# Changes to a minibinder for a nuclear transport factor 2 family protein

The target is a nuclear transport factor 2 family protein from Betaproteobacteria.

Target sequence: MSNPSIEQPLTGRTLQATSHESECEAIRSIERTRLTALVEGNIKDARPIHASEFQLITPIGMTLSKDQYLGAISAGVLKYHAWDPKHIDVRLNGPVAVIRYQSSMEVTFGPHYIPRTEYWHTDIYESSEDTWQIVWSQATEIRPVD

Starting binder sequence: MRSRSRSRRIREKVKKILEEFIEFAKRKKKKMKKKGKDNENFIDFIILLLMKQYLYLVIEREVR

Here is the predicted structure of the unmutated complex.
């Protein structure tokens, strides 16, 4: 239980609350860094953020492994032109973080350009040896209601 | 609305999309610096996956 100060930040740390919020913000920062790397096609920066067992789950129930996903981007088969997340909600519990956010994403799938479309994203991060990596990512298209 | 006409338009759209993905795969494999069965299989697999997902979205939107 903590009382925020109106005039000053907490001077004698409330370590539990401060550590939790700091870690949530760190995870948001990692996700934004991951998206930037993917949009830039910067596989060198993207690779260490993805766990070796990482899987992307597509809307039709197919999966891509880390090597398949990053390889598709490296080969120019999958290209993100934009991936703009809105507020990233984080649920952190020990070494596991589940994040959820909406994004506006513009992508080319092979020869086909898909203009900006809205998606819900659910990603799962795990911490191992004080390092957060993404282990699962799933995107669901938000379709216009008729 | 005539269902035969709509069905024909959907089939033609699907065929065009299939042809575009097949041609894209051929171009990517032709441009590969390092050829090999594993690399070609990787390109074919990824393009098939993307094609299925794209076709699913296109067909669902046409049926609505």
């Amino acid at each position: 239980m903590s009382n925020p100060s109106i005039e000053q930040p907490l001077t004698g740390r409330t370590l539990q609350a401060t550590s939790h919020e700091s870690e949530c913000e760190a995870i948001r920062s990692i996700e934004r860094t991951r998206l930037t790397a993917l949009v830039e096609g910067n596989i060198k920066d993207a690779r260490p953020i993805h766990a070796s067992e990482f899987q992307l789950i597509t809307p039709i129930g197919m999966t891509l492994s880390k090597d398949q996903y990053l390889g598709a981007i490296s080969a120019g088969v999958l290209k993100y032109h934009a991936w703009d997340p809105k507020h990233i909600d984080v649920r952190l519990n020990g070494p596991v973080a589940v994040i959820r956010y909406q994004s506006s994403m513009e992508v080319t799938f092979g020869p086909h350009y898909i203009p900006r479309t809205e998606y819900w994203h659910t990603d799962i991060y795990e911490s191992s040896e004080d390092t957060w990596q993404i282990v699962w990512s799933q995107a669901t298209e938000i379709r216009p209601v008729d | 609305m005539r269902s035969r006409s709509r069905s024909r338009r959907i089939r033609e759209k699907v065929k065009k999309i299939l042809e575009e993905f097949i041609e894209f795969a051929k171009r990517k494999k032709k441009k590969m610096k390092k050829k090999g069965k594993d690399n070609e299989n990787f390109i074919d697999f990824i393009i098939l996956l993307l094609m299925k997902q794209y076709l699913y979205l296109v067909i669902e939107r046409e049926v609505r």

Every structure and binding outcome here is a computed prediction, and none has been measured in an experiment.

## Histidine in place of Tyr56, arginine in place of Leu57

What do these neighbouring changes in the binder's second helix do?

Result: They are predicted to improve binding greatly, and this candidate becomes the parent sequence. The starting binder has no reliable placement on the target. Now His56 rests against target Ile60, while Arg57 lies along target Ile114, hydrogen bonds to Thr117 and forms a salt bridge with Glu141. Leucine can make neither polar interaction, which may explain the gain, though the changes are not tested separately.

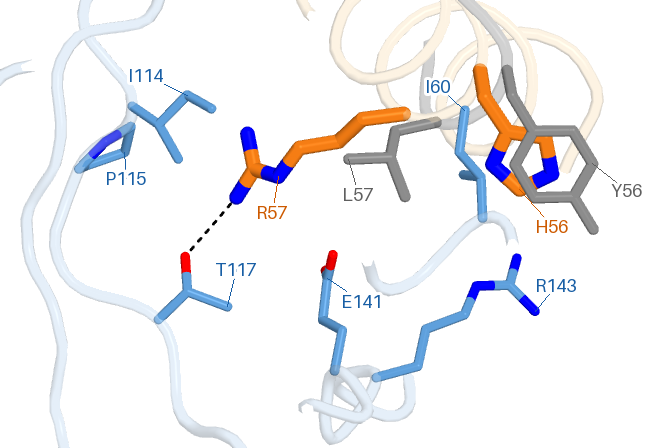
Histidine in place of Tyr56 and arginine in place of Leu57 near target Ile60, Ile114, Thr117 and Glu141, with old side chains gray, new ones orange and target residues blue. Dashes in these pictures mark polar contacts in a single prediction; a bond that most other predictions lack is treated as absent in the text.

## Glutamate in place of Phe42, phenylalanine in place of Lys52

What if the second helix gives up one aromatic ring and acquires another?

Result: This is a predicted loss, so the parent sequence stays. Binder Phe42 covers target Gln68, Gly71 and Ala72, whereas glutamate only hydrogen bonds to Gln68. Position 52 hardly reaches the target with either side chain. Uncovering the flat glycine and alanine surface is a plausible cost.

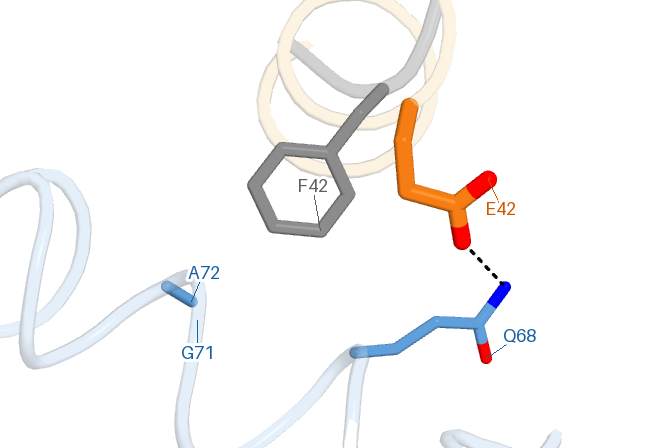
Glutamate in place of Phe42, beside target Gln68, Gly71 and Ala72.

## Glutamine in place of Phe24, proline in place of Phe42

How does the binder respond when a phenylalanine in each helix is replaced?

Result: A large loss is predicted, and the candidate is dropped. In the parent sequence, Phe24 lies against target Val77, Gly110 and Pro111, and Phe42 against Gln68, Gly71 and Ala72. The candidate cannot be placed with confidence. Glutamine is polar and proline tends to disrupt helices, so either could be responsible.

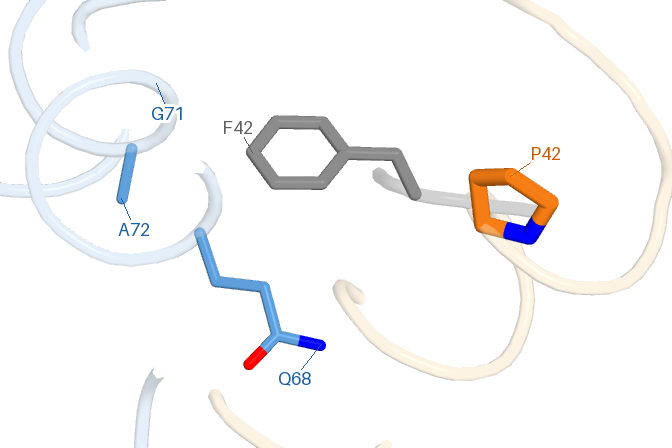
Proline in place of Phe42, overlaid on the parent sequence's pose near target Gln68, Gly71 and Ala72.

## Valine in place of Ile47

What comes of trimming one carbon from this second-helix side chain?

Result: The change is predicted to improve binding and is carried forward. Binder Ile47 presses on target Val77, which valine only grazes, and binder Leu50 gains contact with target Leu78. The smaller side chain may let the nearby helix surface settle closer.

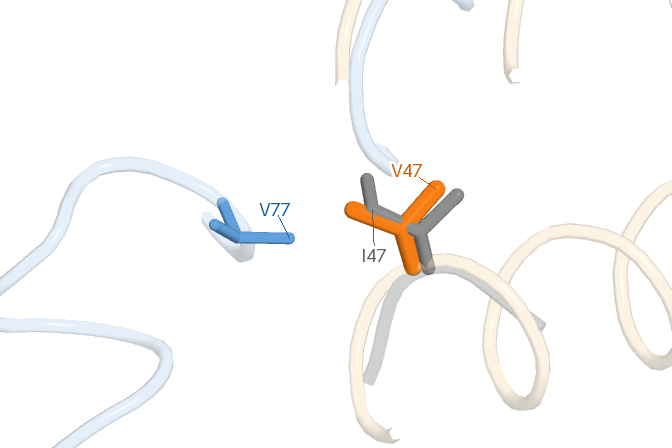
Valine in place of Ile47, next to target Val77.

## Serine in place of Gln53

How does a shorter polar residue fare here in the second helix?

Result: It brings a large predicted loss and is not kept. Binder Gln53 hydrogen bonds to the backbone of target Ile60 and fits against Ile60 and Phe109. Serine merely brushes these residues and Thr58, apparently lacking the reach. Other contacts go too: binder Phe21 with target Phe109, Leu50 with target Leu78, and the Arg57 hydrogen bond to target Thr117.

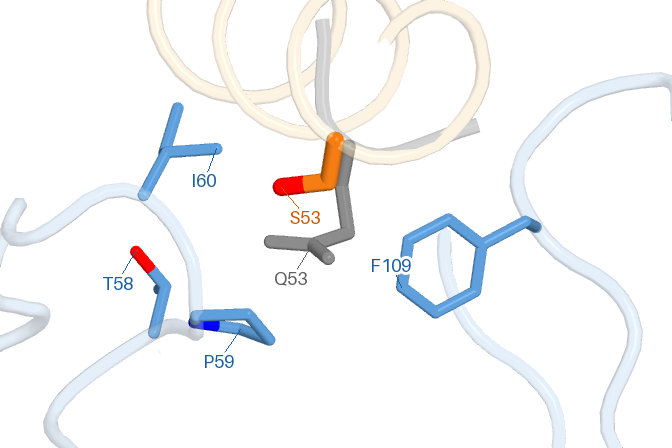
Serine in place of Gln53, among target Thr58, Pro59, Ile60 and Phe109.

## Valine in place of Phe42, arginine in place of Gln53

What happens when one second-helix residue shrinks and another grows?

Result: The pair is predicted to impair binding severely and is set aside. No dependable complex emerges to show what replaces the Phe42 packing around target Gly71 or the Gln53 bond to target Ile60. Valine may cover too little surface, or arginine may crowd the space glutamine fills.

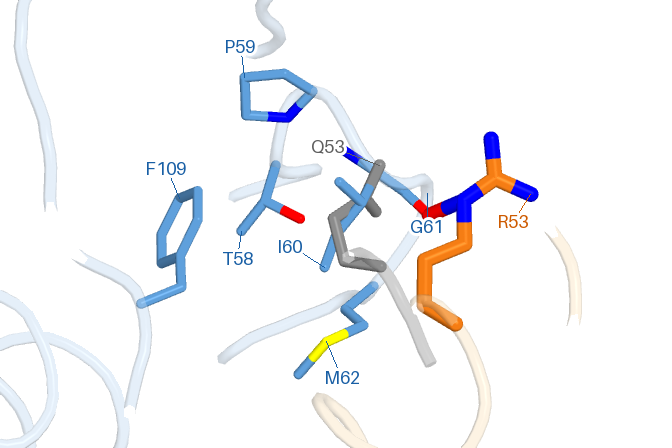
Arginine in place of Gln53, with target Thr58, Ile60, Met62 and Phe109.

## Phenylalanine in place of Lys28, proline in place of Arg64

What follows from removing positive charges from the first helix and the binder's tail?

Result: Predicted binding falls sharply, leaving the parent sequence in place. Binder Lys28 hydrogen bonds to the backbone of target Ala75, and Arg64 pairs with target Asp146. Neither new side chain can supply those interactions, but the candidate's position on the target is too uncertain to show which matters.

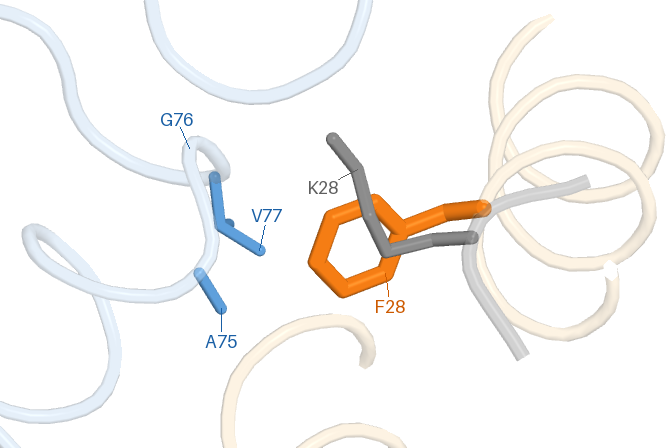
Phenylalanine in place of Lys28, near target Ala75, Gly76 and Val77.

## Arginine in place of Glu20, threonine in place of Arg57

What if the first helix gains an arginine and the second gives one up?

Result: The predicted loss is large, and neither change is kept. Binder position 20 trades a hydrogen bond with target His112 for packing and a backbone hydrogen bond at Pro111. Thr57 holds no lasting contact, whereas Arg57 reaches target Ile114, Thr117 and Glu141. Losing that reach is a likely cause, although other contacts also disappear, including binder Lys28 with target Ala75.

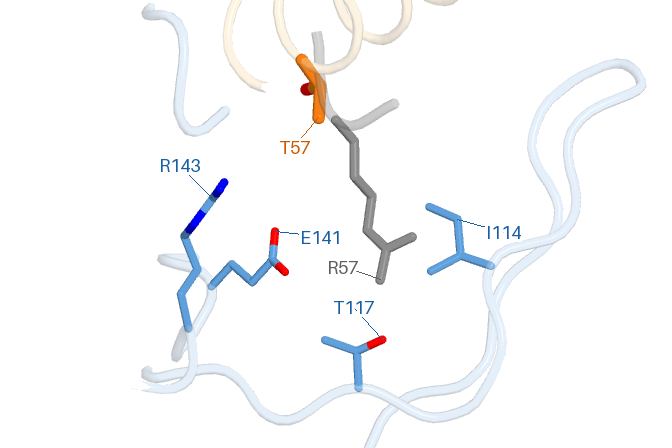
Threonine in place of Arg57, with target Ile114, Thr117, Glu141 and Arg143.

## Methionine in place of Phe21, leucine in place of Phe24

How do nonaromatic hydrophobic residues compare with these first-helix rings?

Result: They are predicted to impair binding greatly, so the rings stay. Binder Phe21 meets target Phe109, Pro111 and His112, while Phe24 meets Val77, Gly110 and Pro111. The candidate has no trustworthy bound arrangement. This target loop may need broad, flat side chains at one or both positions, with hydrophobicity alone being insufficient.

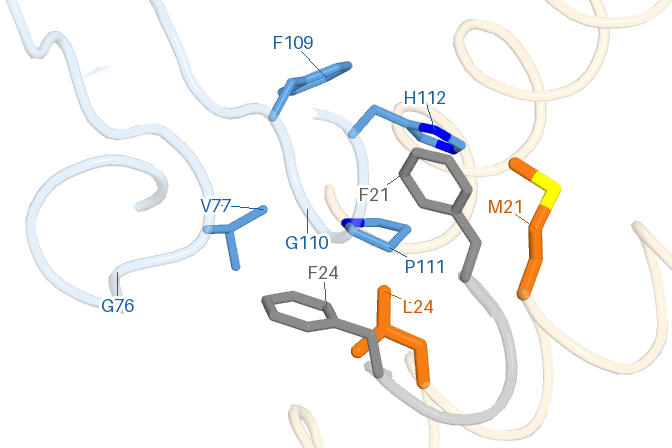
Methionine in place of Phe21 and leucine in place of Phe24, beside target Val77 and Phe109 through His112.

## Aspartate in place of Lys52, lysine in place of Arg64

What does a charge reversal in the second helix do alongside a conservative change in the tail?

Result: Together they give a large predicted loss and are discarded. Binder Lys52 only skims target Ile60 and Met62, and lysine at position 64 could in principle preserve the salt bridge to target Asp146. Yet the candidate finds no convincing placement, which these contacts do not explain.

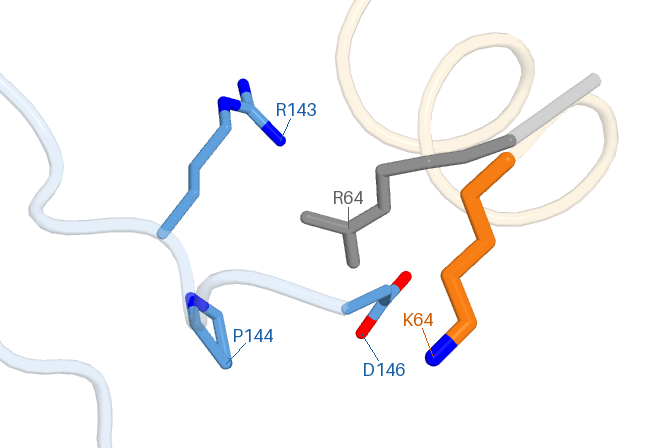
Lysine in place of Arg64, superimposed on the parent sequence's pose near target Arg143, Pro144 and Asp146.

## Isoleucine in place of Phe21, tyrosine in place of Phe42

How does a branched residue in the first helix combine with an added hydroxyl in the second?

Result: Binding is predicted to suffer badly, and the parent sequence stands. The new contacts are unknown because the modelled complex is unreliable. Isoleucine may fit target Phe109, Pro111 and His112 less well than a ring does, or the tyrosine hydroxyl may sit awkwardly where Phe42 meets target Gln68, Gly71 and Ala72.

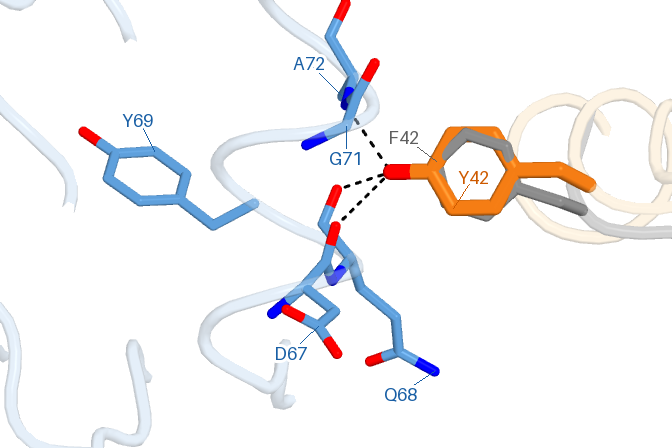
Tyrosine in place of Phe42, by target Asp67, Gln68, Gly71 and Ala72.

## Phenylalanine in place of Leu50

What does a larger hydrophobic residue do midway along the second helix?

Result: It yields a predicted gain and joins the parent sequence. Phe50 keeps leucine's contacts with target Val77, Leu78 and Phe109 and also reaches Leu64, suggesting that it fills this nonpolar patch more fully. Binder Lys28, Val47 and Lys52 also gain packing against target Gly76, Val77 and Met62, respectively.

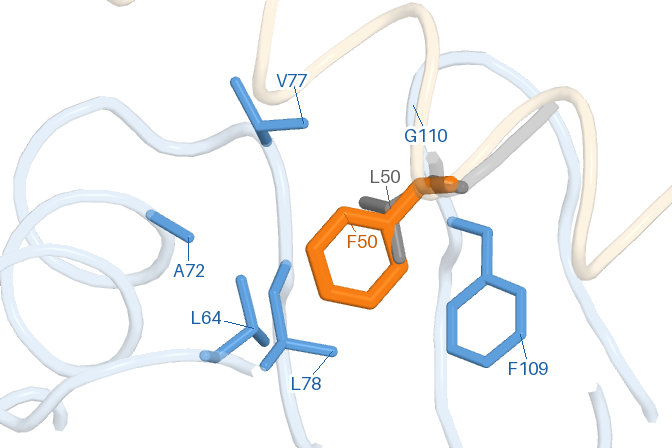
Phenylalanine in place of Leu50, among target Leu64, Val77, Leu78 and Phe109.

## Valine in place of Arg57

How does a small nonpolar residue fare late in the second helix?

Result: The change is predicted to impair binding heavily and is dropped. Valine makes no consistent contact, giving up arginine's packing on target Ile114, hydrogen bond to Thr117 and salt bridge with Glu141. Binder Ile17 packing and a Tyr54 hydrogen bond, both at target His112, also vanish. This single change suggests that the site favors a long, positively charged side chain.

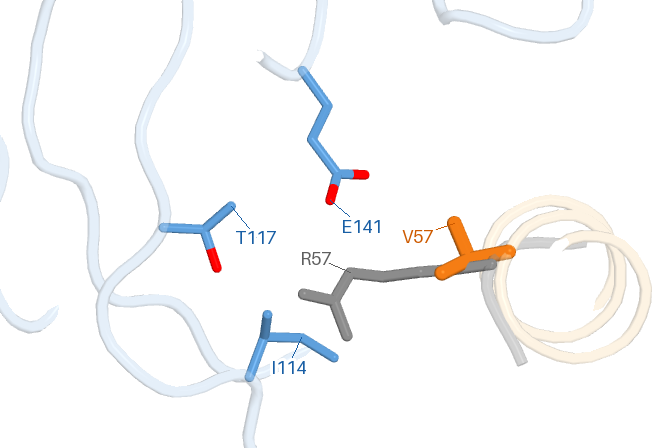
Valine in place of Arg57, with target Ile114, Thr117 and Glu141.

## Asparagine in place of Gln53

What if this binder position keeps its amide on a shorter stalk?

Result: A large predicted loss follows, so glutamine remains. Both residues hydrogen bond to target Thr58 and touch Ile60 and Phe109, so the local contacts do not explain it. Elsewhere, binder Phe21 leaves target Phe109, and Tyr54 loses its hydrogen bond to target His112. Perhaps the binder shifts to bring the shorter amide into range.

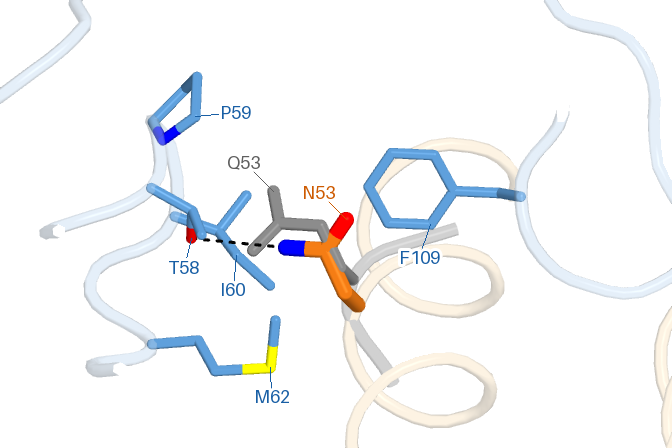
Asparagine in place of Gln53, near target Thr58, Ile60 and Phe109.

## Histidine in place of Arg57, methionine in place of Glu60

What comes of replacing two charged residues near the second helix's end?

Result: The candidate shows a steep predicted loss and is not adopted. His57 only grazes target Ile60, abandoning arginine's contacts with Ile114, Thr117 and Glu141. Met60 has no stable partner, whereas Glu60 forms a salt bridge with target Arg143. The missing charge pairs probably contribute, consistent with the other replacements of Arg57.

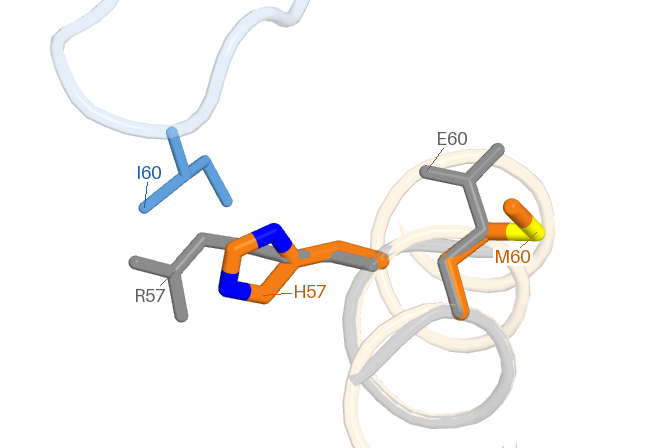
Histidine in place of Arg57 and methionine in place of Glu60, with target Ile60 and the old binder overlaid on the new pose.

## Aspartate in place of Glu20, valine in place of Leu49

What happens when a side chain in each helix shortens but keeps its character?

Result: The pair is predicted to improve binding, making this the new parent sequence. Asp20 retains the hydrogen bond to target His112 and adds packing against it. Val49 touches target Met62 and Leu64 as leucine does, and binder Phe45 now reaches Leu64 too. A closer fit may outweigh losing the Phe50 contact with target Val77 and the Tyr54 hydrogen bond to target His112, but neither change can be credited alone.

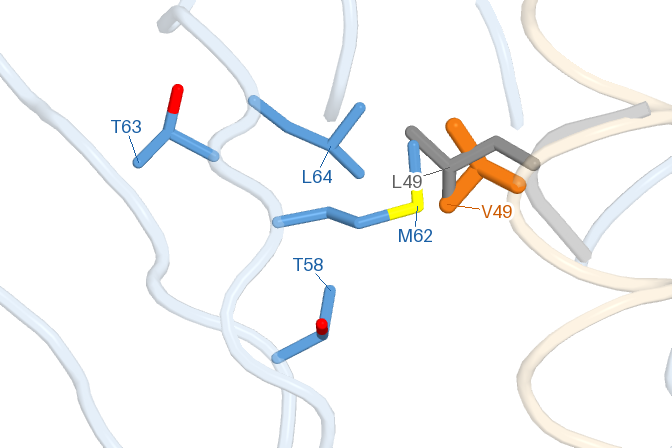
Valine in place of Leu49, beside target Thr58, Met62, Thr63 and Leu64.

## Tyrosine in place of Ile46

How does an aromatic residue fare one helical turn from binder Phe42?

Result: This is a predicted loss, and isoleucine stays. Tyr46 keeps the contacts with target Gln68, Ala72 and Val77 and adds Gly71 and Ala75. However, binder Phe42 loses its hold on target Gln68 and Gly71, so the two rings may compete for the same surface.

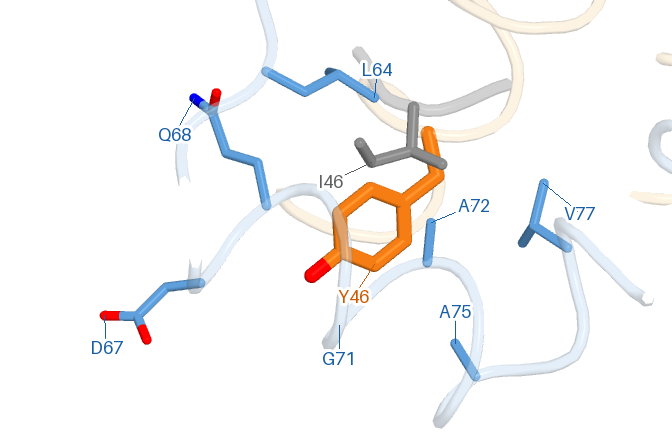
Tyrosine in place of Ile46, with target Gln68, Gly71, Ala72, Ala75 and Val77.

## Which candidate is best overall?

The candidate that adds Asp20 and Val49 to the earlier His56, Arg57, Val47 and Phe50 comes out on top. It has a confidently modelled interface and a large predicted gain over the start.

Final binder sequence: MRSRSRSRRIREKVKKILEDFIEFAKRKKKKMKKKGKDNENFIDFIVLVFMKQYLHRVIEREVR

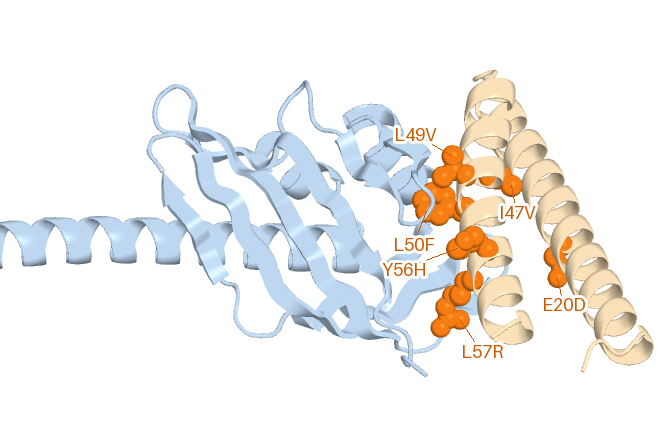
The whole final complex, with the target pale blue, the binder pale orange and side chains that differ from the start as orange spheres.

## What does this target want from a binder?

The predictions favor a hydrophobic centre with carefully matched sizes. Phenylalanine at binder position 50 reaches target Leu64, Leu78 and Phe109, flanked by the smaller Ile46, Val47 and Val49. Binder Phe21 and Phe24 cover the target loop around Pro111, and Phe42 covers the target helix at Gln68 and Gly71, though the evidence for these rings comes only from paired changes.

Among polar positions, the predictions most clearly favor glutamine at 53, bonding to target Thr58 and the Ile60 backbone, and arginine at 57, reaching target Thr117 and Glu141. Binder Asp20 at target His112, Lys28 at target Ala75 and His56 at target Ile60 add further contacts whose separate value is untested.

The predictions argue against shortening Gln53 or Arg57, putting a bulky tyrosine at position 46, or replacing the interface phenylalanines, even with chemically similar residues.